# Side-chain chemistry at a minibinder interface with an LmrA/YxaF-like domain

A helical surface that mixes hydrocarbon with charge poses a chemical problem for any binder. Covering its nonpolar side chains releases water, but the same act can strip water from neighbouring acids, bases and amides. The target here, an LmrA/YxaF-like C-terminal domain-containing transcriptional regulator from Streptosporangiales, presented such a surface to a 72-residue helical minibinder.

Target sequence: MDGCPVTTTALETVGRAPDIQQAVAQAFEHWRGLVSDRLRRAGIAEDDARDLACTVINTLEGAELAAQFSRTEKPLEIAGTHLARLINSYR

Starting binder: HMSPEEEAEKVALVLWMIRPVYFLFKVLKNASYDSAEEAADLANQILDEFEEKYPQPKVKKRIKEVREKIAQ

Folding the sequences together gives this model.
């Protein structure tokens, strides 16, 4: 039963320690805000910047989970490449 | 108000979240909007906020590793 310890702990913690889950969620909301603000200052419309920031953060979170299971950074590399292309499509 | 077990679980979750910050830096650097320096500044701001909230030695060590990768 070898799960990745970090990923396993995260899933187990959601069920057992909701205060920690809320702190993580609040950090991601703040991180999303910083990214959204940067995209808006780069000229992307506010609603698009907000949605893109959400997409970037959610995709990187999912890619981290996949990277933990596959024991490689490949999912993060793929996500990073295509997220940059997505952002650039709003030019 | 937090037990030692809860503290360890919090640290483990934070460690899980730090690697994606490097890839956020790469996304912003490779998007046409930012210089590498501006992308690094945002990523390091996020790491600073994590380190302030979670000053545990394991978190500081992982953050240092990511800062070094960003600086390359």
């Amino acid at each position: 039963m070898d799960g990745c310890p970090v990923t396993t702990t995260a899933l187990e913690t959601v069920g057992r320690a909701p205060d920690i889950q809320q702190a993580v969620a609040q950090a991601f909301e703040h991180w999303r805000g910083l990214v959204s603000d940067r995209l808006r200052r780069a000229g992307i419309a506010e609603d698009d910047a907000r949605d893109l920031a959400c997409t970037v953060i959610n995709t990187l979170e999912g890619a981290e989970l996949a990277a933990q299971f596959s024991r490689t950074e490949k999912p993060l590399e793929i996500a990073g490449t295509h997220l940059a292309r997505l952002i650039n499509s709003y030019r | 108000h937090m037990s030692p077990e809860e503290e360890a679980e919090k640290v483990a979750l934070v460690l899980w979240m730090i690697r994606p910050v490097y890839f956020l830096f790469k996304v912003l650097k490779n998007a046409s909007y930012d210089s590498a320096e501006e992308a690094a500044d945002l990523a390091n701001q996020i790491l600073d906020e994590f380190e302030e909230k979670y000053p545990q030695p394991k978190v500081k060590k992982r953050i240092k590793e990511v800062r070094e990768k960003i600086a390359q």

All structures and changes in binding were computed from a model of the interface, and none was measured. Each candidate was made from the best design so far, called the incumbent, and was compared with it.

## The interhelical loop and the aromatic centre

When A31T was introduced into the starting design, predicted binding held steady. Binder A31, in the loop after the first helix, rested against target I87, and threonine kept that contact while also reaching target A84. The site apparently had room for a small branched side chain without rewarding it, and the starting design remained the incumbent.

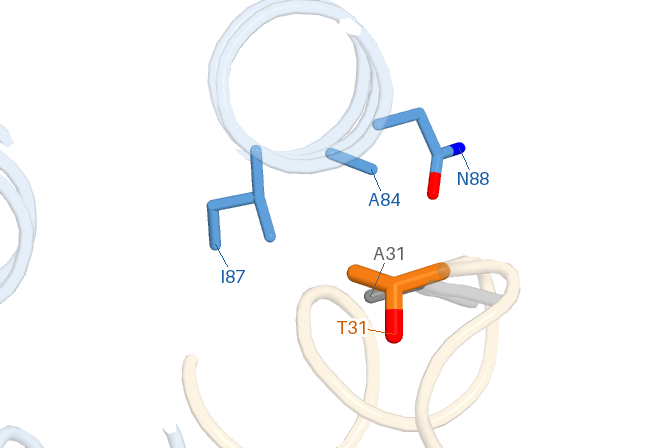
The A31T edit, with the old side chain in gray, the new one in orange and target A84, I87 and N88 in blue. Here and below, any dashes link polar atoms that lie close in one sampled model; only those that persist from model to model count as bonds in the text.

Applied to this binder, L42D was predicted to be detrimental. Leucine on the second helix had covered target L34 and V35, whereas aspartate left both and formed a salt bridge with target R38. The ion pair probably could not repay the loss of nonpolar cover, and the edit was dropped.

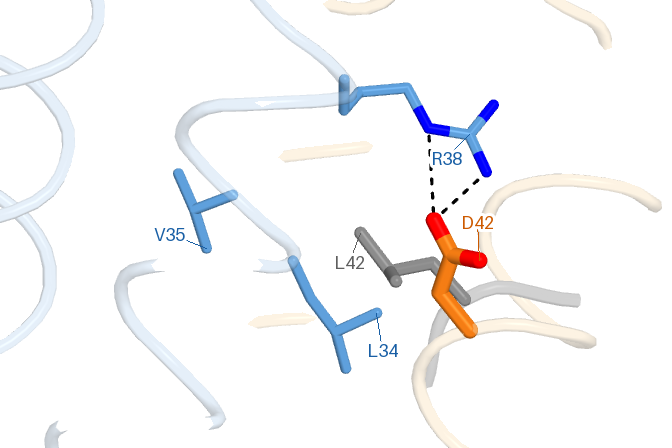
Binder edit L42D beside target L34, V35 and R38.

As a result of P20I, predicted affinity increased. Proline in the first helix had touched only target E64, while isoleucine extended to F28, W31, L60 and E61 as well. It plausibly filled a largely hydrophobic hollow, and replacing proline also restored a backbone amide hydrogen, which may have steadied the helix. This candidate became the incumbent.

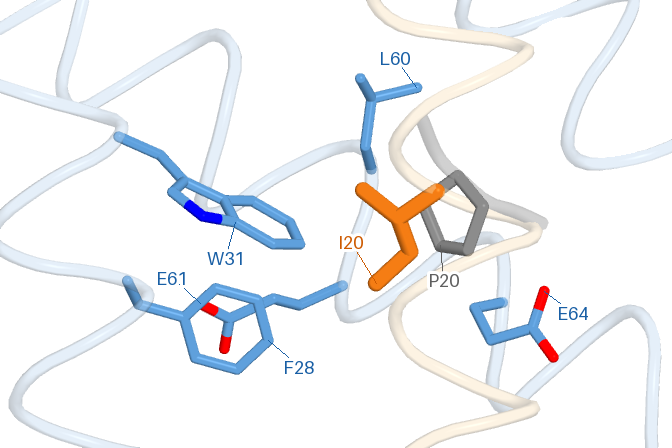
Binder edit P20I among target F28, W31, L60, E61 and E64.

I46Y, when placed in the incumbent, shifted modelled binding unfavorably. Tyrosine on the second helix met target W31 and L34 just as isoleucine had, so the local contacts did not explain the decline. Farther away, binder Y33 lost its hydrogen bonds to the backbone of target Y90 and R91, hinting that the larger ring altered how the binder sat. Isoleucine was retained.

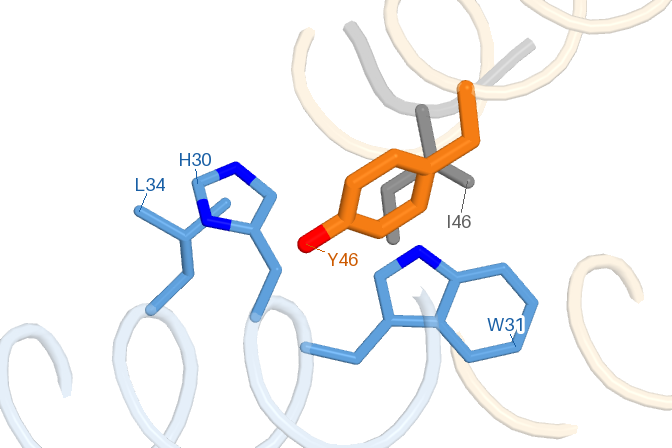
Binder edit I46Y with target H30, W31 and L34.

With K26T, the computed association seemed to hold. Neither lysine nor threonine at this first-helix position made a lasting contact with the target, which may account for the indifference. Binder R19 lost a salt bridge to target E73 at no evident cost, and the incumbent stood.

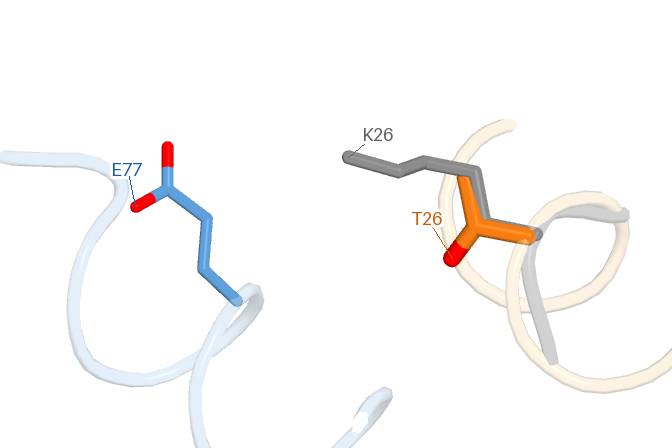
Binder edit K26T, shown with target E77.

When D34L was introduced into the incumbent, predicted binding improved. The loop aspartate had both lain against target R38 and paired with its charge; leucine kept only the packing. Elsewhere, the backbone of binder N30 gained a hydrogen bond to target N88, and binder L42 regained target V35. Exposed salt bridges often yield little, so covering the arginine's hydrocarbon stem may have been worth more. D34L was carried forward with P20I.

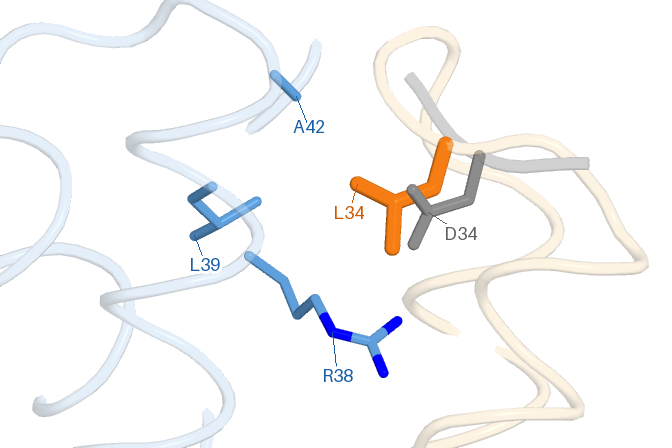
Binder edit D34L near target R38, L39 and A42.

## The helical faces and the acidic flank

Applied to the new incumbent, I20W was predicted to be strongly detrimental. Tryptophan still reached target F28, L60, E61 and E64 but lost W31, and binder L24 parted from target I57. Together with the proline result, this suggested a hollow of limited size, which isoleucine filled and a rigid indole overfilled. The edit was discarded.

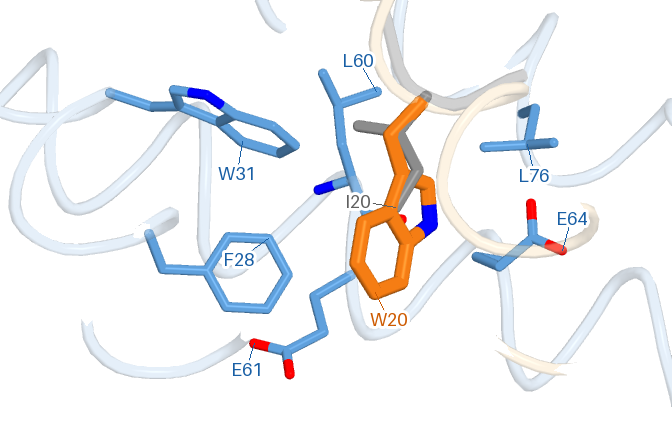
Binder edit I20W among target F28, W31, L60, E61, E64 and L76.

After I46L, modelled affinity was essentially unchanged. Leucine stayed on target W31 but gave up the contact that isoleucine had made with target L34. Position 46 thus appeared to accept either aliphatic isomer more readily than tyrosine, and the incumbent kept its isoleucine.

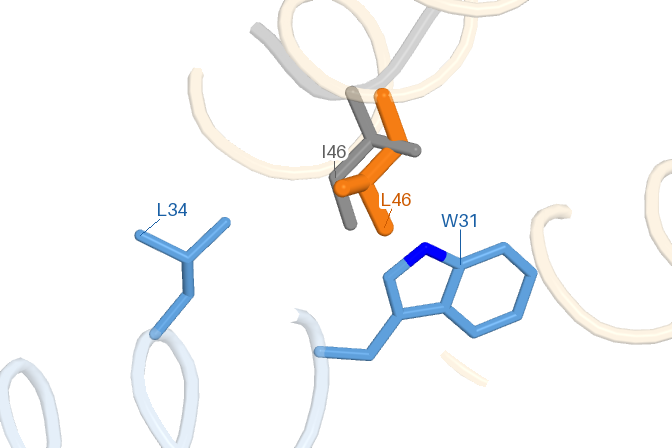
Binder edit I46L beside target W31 and L34.

R19W+S32P, when placed in the incumbent, shifted predicted binding sharply for the worse. Binder R19, on the first helix, had formed salt bridges with target E64 and E73 and leaned on L76, whereas tryptophan only grazed them. In the loop, proline lay against target N88 and R91 but lacked serine's hydrogen bonds to N88. Either loss of polar pairing could have mattered, and the candidate was rejected without separating them.

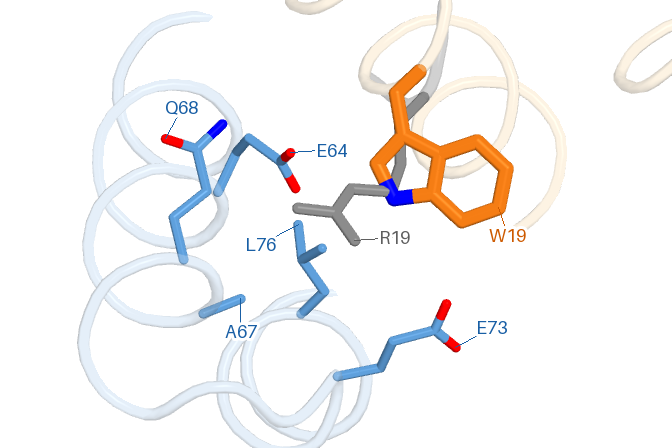
Binder edit R19W with target E64, A67, Q68, E73 and L76.

With L42W, the modelled association seemed to deteriorate severely. Leucine had fitted against target L34, V35 and R38, but tryptophan retained only L34, and the backbone hydrogen bond between binder E38 and target R38 disappeared. Since a small acid had also fared badly here, the position probably called for a nonpolar side chain of moderate size. Leucine stayed.

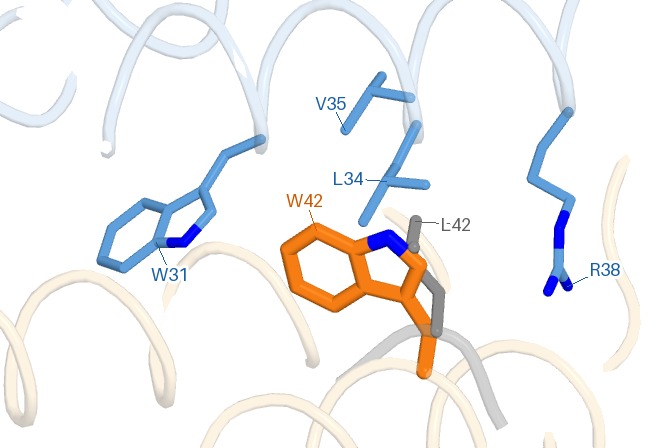
Binder edit L42W near target W31, L34, V35 and R38.

When W16S+A31T was introduced into the incumbent, computed binding improved. Binder W16, on the first helix, had lain against target E64 and Q68 with a hydrogen bond to Q68; serine formed hydrogen bonds to both. Binder T31 again added target A84 to its contact with I87. Because A31T alone had been neutral, albeit in an earlier background, the serine was the likelier source of the gain, perhaps because a small hydroxyl suited this polar patch better than an indole. Both edits were carried forward.

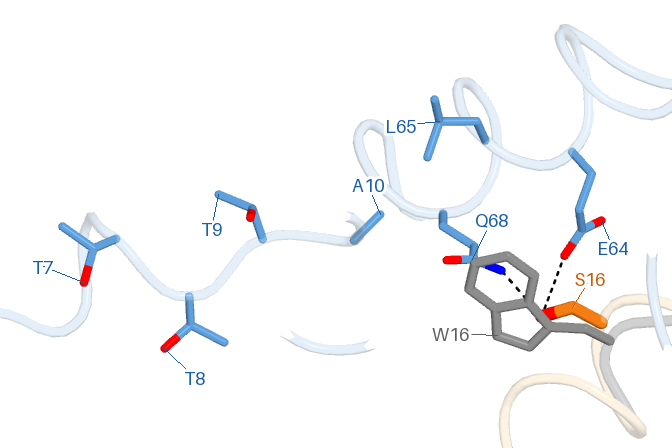
Binder edit W16S with target residues including T9, E64, L65 and Q68.

Applied to this incumbent, F23W+L34V was predicted to be neutral. At binder position 23, on the first helix, tryptophan lay across target E73, L76 and E77 as phenylalanine had, while in the loop valine took over leucine's contact with target R38. Each edit conserved both chemical character and partners, which was consistent with the outcome. Neither was adopted.

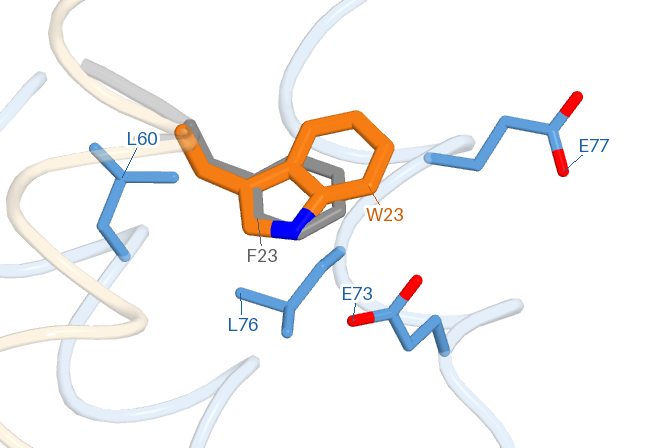
Binder edit F23W beside target L60, E73, L76 and E77.

## The end of the first helix and its neighbours

As a result of M17I+L24W, predicted affinity fell steeply. Isoleucine at binder position 17 kept target V24 and F28 but lost methionine's reach to W31. Two turns along the helix, tryptophan added target W31 to the V35 and I57 contacts that leucine had made. Crowding at position 24 and the shorter, branched side chain at 17 were both plausible causes, and the pair was set aside.

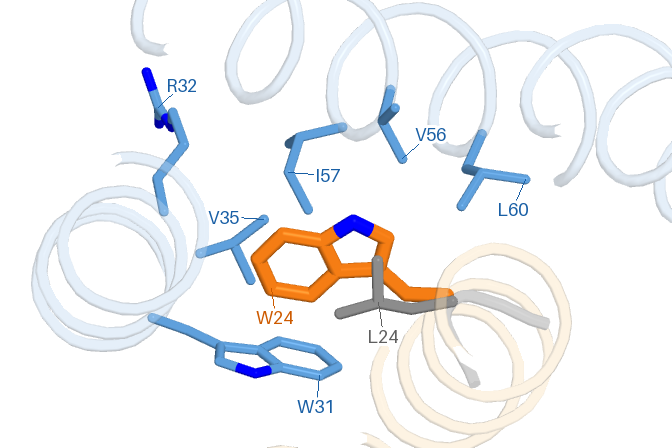
Binder edit L24W among target W31, V35, V56, I57 and L60.

V27A, when placed in the incumbent, left predicted binding where it was. Valine, near the end of the first helix, had touched target G80 and L83, and alanine reached only G80. The L83 contact therefore seemed to contribute little, although removing it offered no advantage and valine was kept.

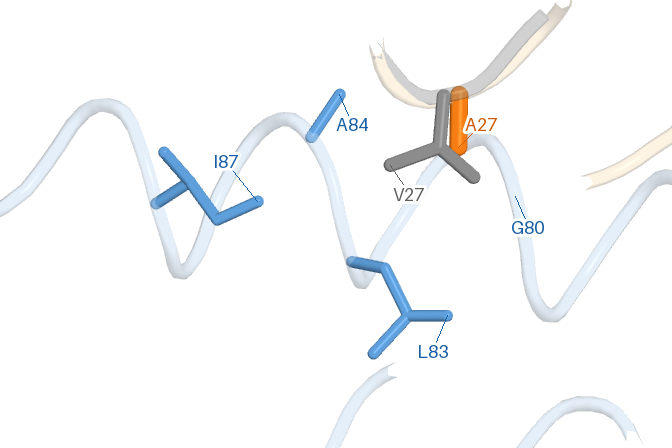
Binder edit V27A with target G80, L83, A84 and I87.

With V27A+S32G, the computed association again seemed to hold. Alanine lost target L83 as before, and glycine gave up serine's hydrogen bonds to target N88, merely brushing N88 and R91. A backbone hydrogen bond to N88 also moved from binder N30 to T31, so the loop may have compensated by rearranging. The incumbent was unchanged.

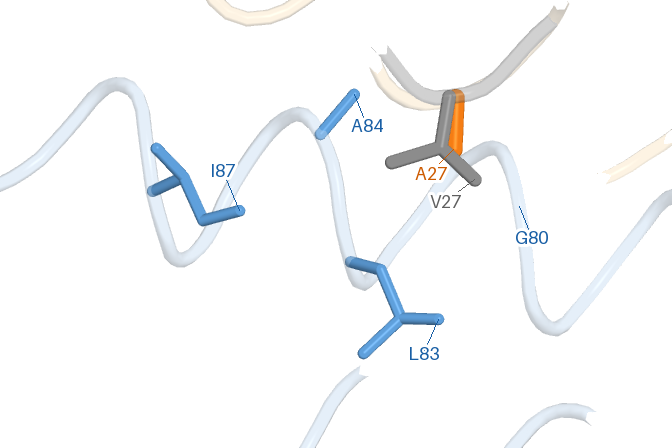
The V27A edit of V27A+S32G, with target G80, L83, A84 and I87.

When L24F+E49N was introduced into the incumbent, modelled binding declined. Phenylalanine met the same target residues as leucine, V35 and I57, while asparagine on the second helix lost the hydrogen bond from glutamate to target H30. Binder E9 also lost its salt bridge to target R16. Aromatic bulk at position 24 had once more accompanied a decline, but the missing polar contacts could equally have been responsible. Neither edit was kept.

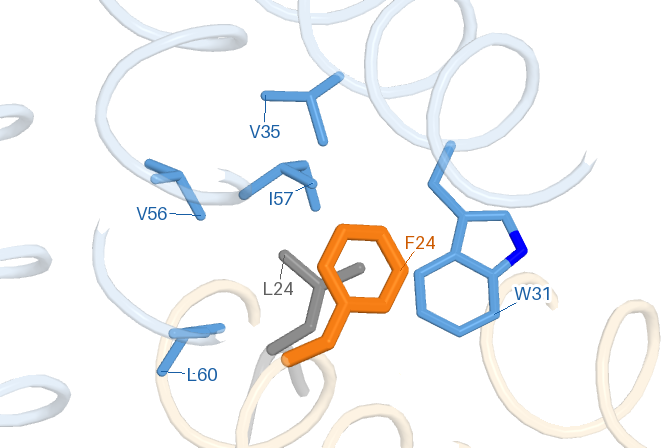
Binder edit L24F near target W31, V35, V56, I57 and L60.

Applied to the incumbent, S32N+Q45E was predicted to leave binding about the same. Asparagine in the loop preserved the backbone hydrogen bond to target N88, though not the one from serine's side chain. Glutamate on the second helix kept glutamine's contact with target L34 and added a salt bridge to target R38. These changes were either small or offsetting, and the candidate was not taken up.

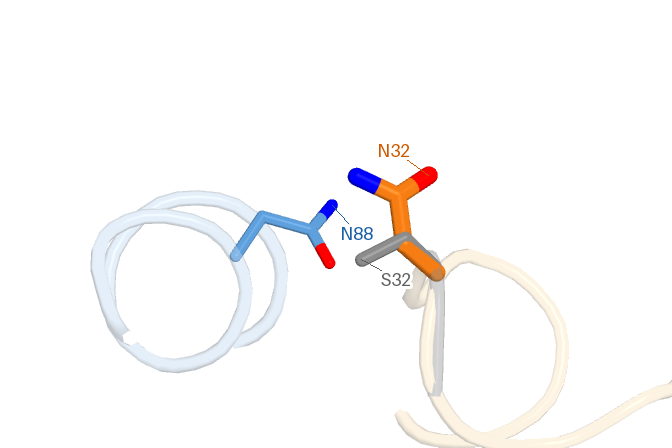
Binder edit S32N beside target N88.

Following V27M, computed affinity held. Methionine retained valine's contacts with target G80 and L83 and stretched to V56, A84 and I87. The wider reach brought no advantage, which the contacts alone did not explain. With alanine, valine and methionine all faring alike, position 27 appeared permissive, and the incumbent stood.

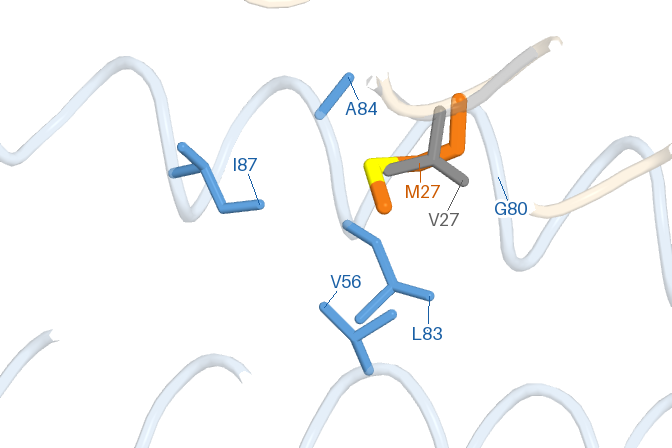
Binder edit V27M among target V56, G80, L83, A84 and I87.

## The interface as a whole

The best design of the series carried W16S+P20I+A31T+D34L and was predicted to bind far better than the starting design.

Final binder: HMSPEEEAEKVALVLSMIRIVYFLFKVLKNTSYLSAEEAADLANQILDEFEEKYPQPKVKKRIKEVREKIAQ

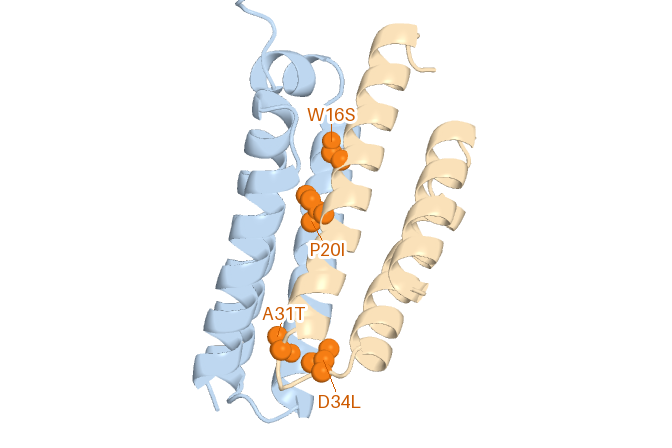
The final complex, with the target in pale blue, the binder in pale orange and the side chains that differ from the start as orange spheres.

Against this target, the predictions favored an aliphatic core of moderate size. That meant isoleucine at binder position 20, against target F28, W31 and L60; leucine at 42, over target L34 and V35; and isoleucine or leucine at 46, on target W31. Binder M17 and L24 completed this core and were best left alone, although they were altered only in paired edits. At binder position 34, a nonpolar contact with target R38 was preferred to an aspartate salt bridge.

On the polar flank, the favored design placed a small hydrogen-bonding side chain at binder position 16, facing target E64 and Q68, and an arginine at 19, paired with target E64 and E73; both preferences were inferred from paired edits. It also kept binder E49 on target H30, loop hydrogen bonds to target N88, and binder Y33, which was never varied, against the target's C-terminal end. Binder positions 26, 27 and 31 tolerated the alternatives tried, as apparently did 23 and 45, and position 32 accepted glycine or asparagine.

The predictions argued against proline or tryptophan at binder position 20, aspartate or tryptophan at 42, and tyrosine at 46. Less certainly, they also disfavored aromatic rings at 19 and 24 and proline at 32. Overall, they favored side chains matched to the available space and local polarity over added bulk.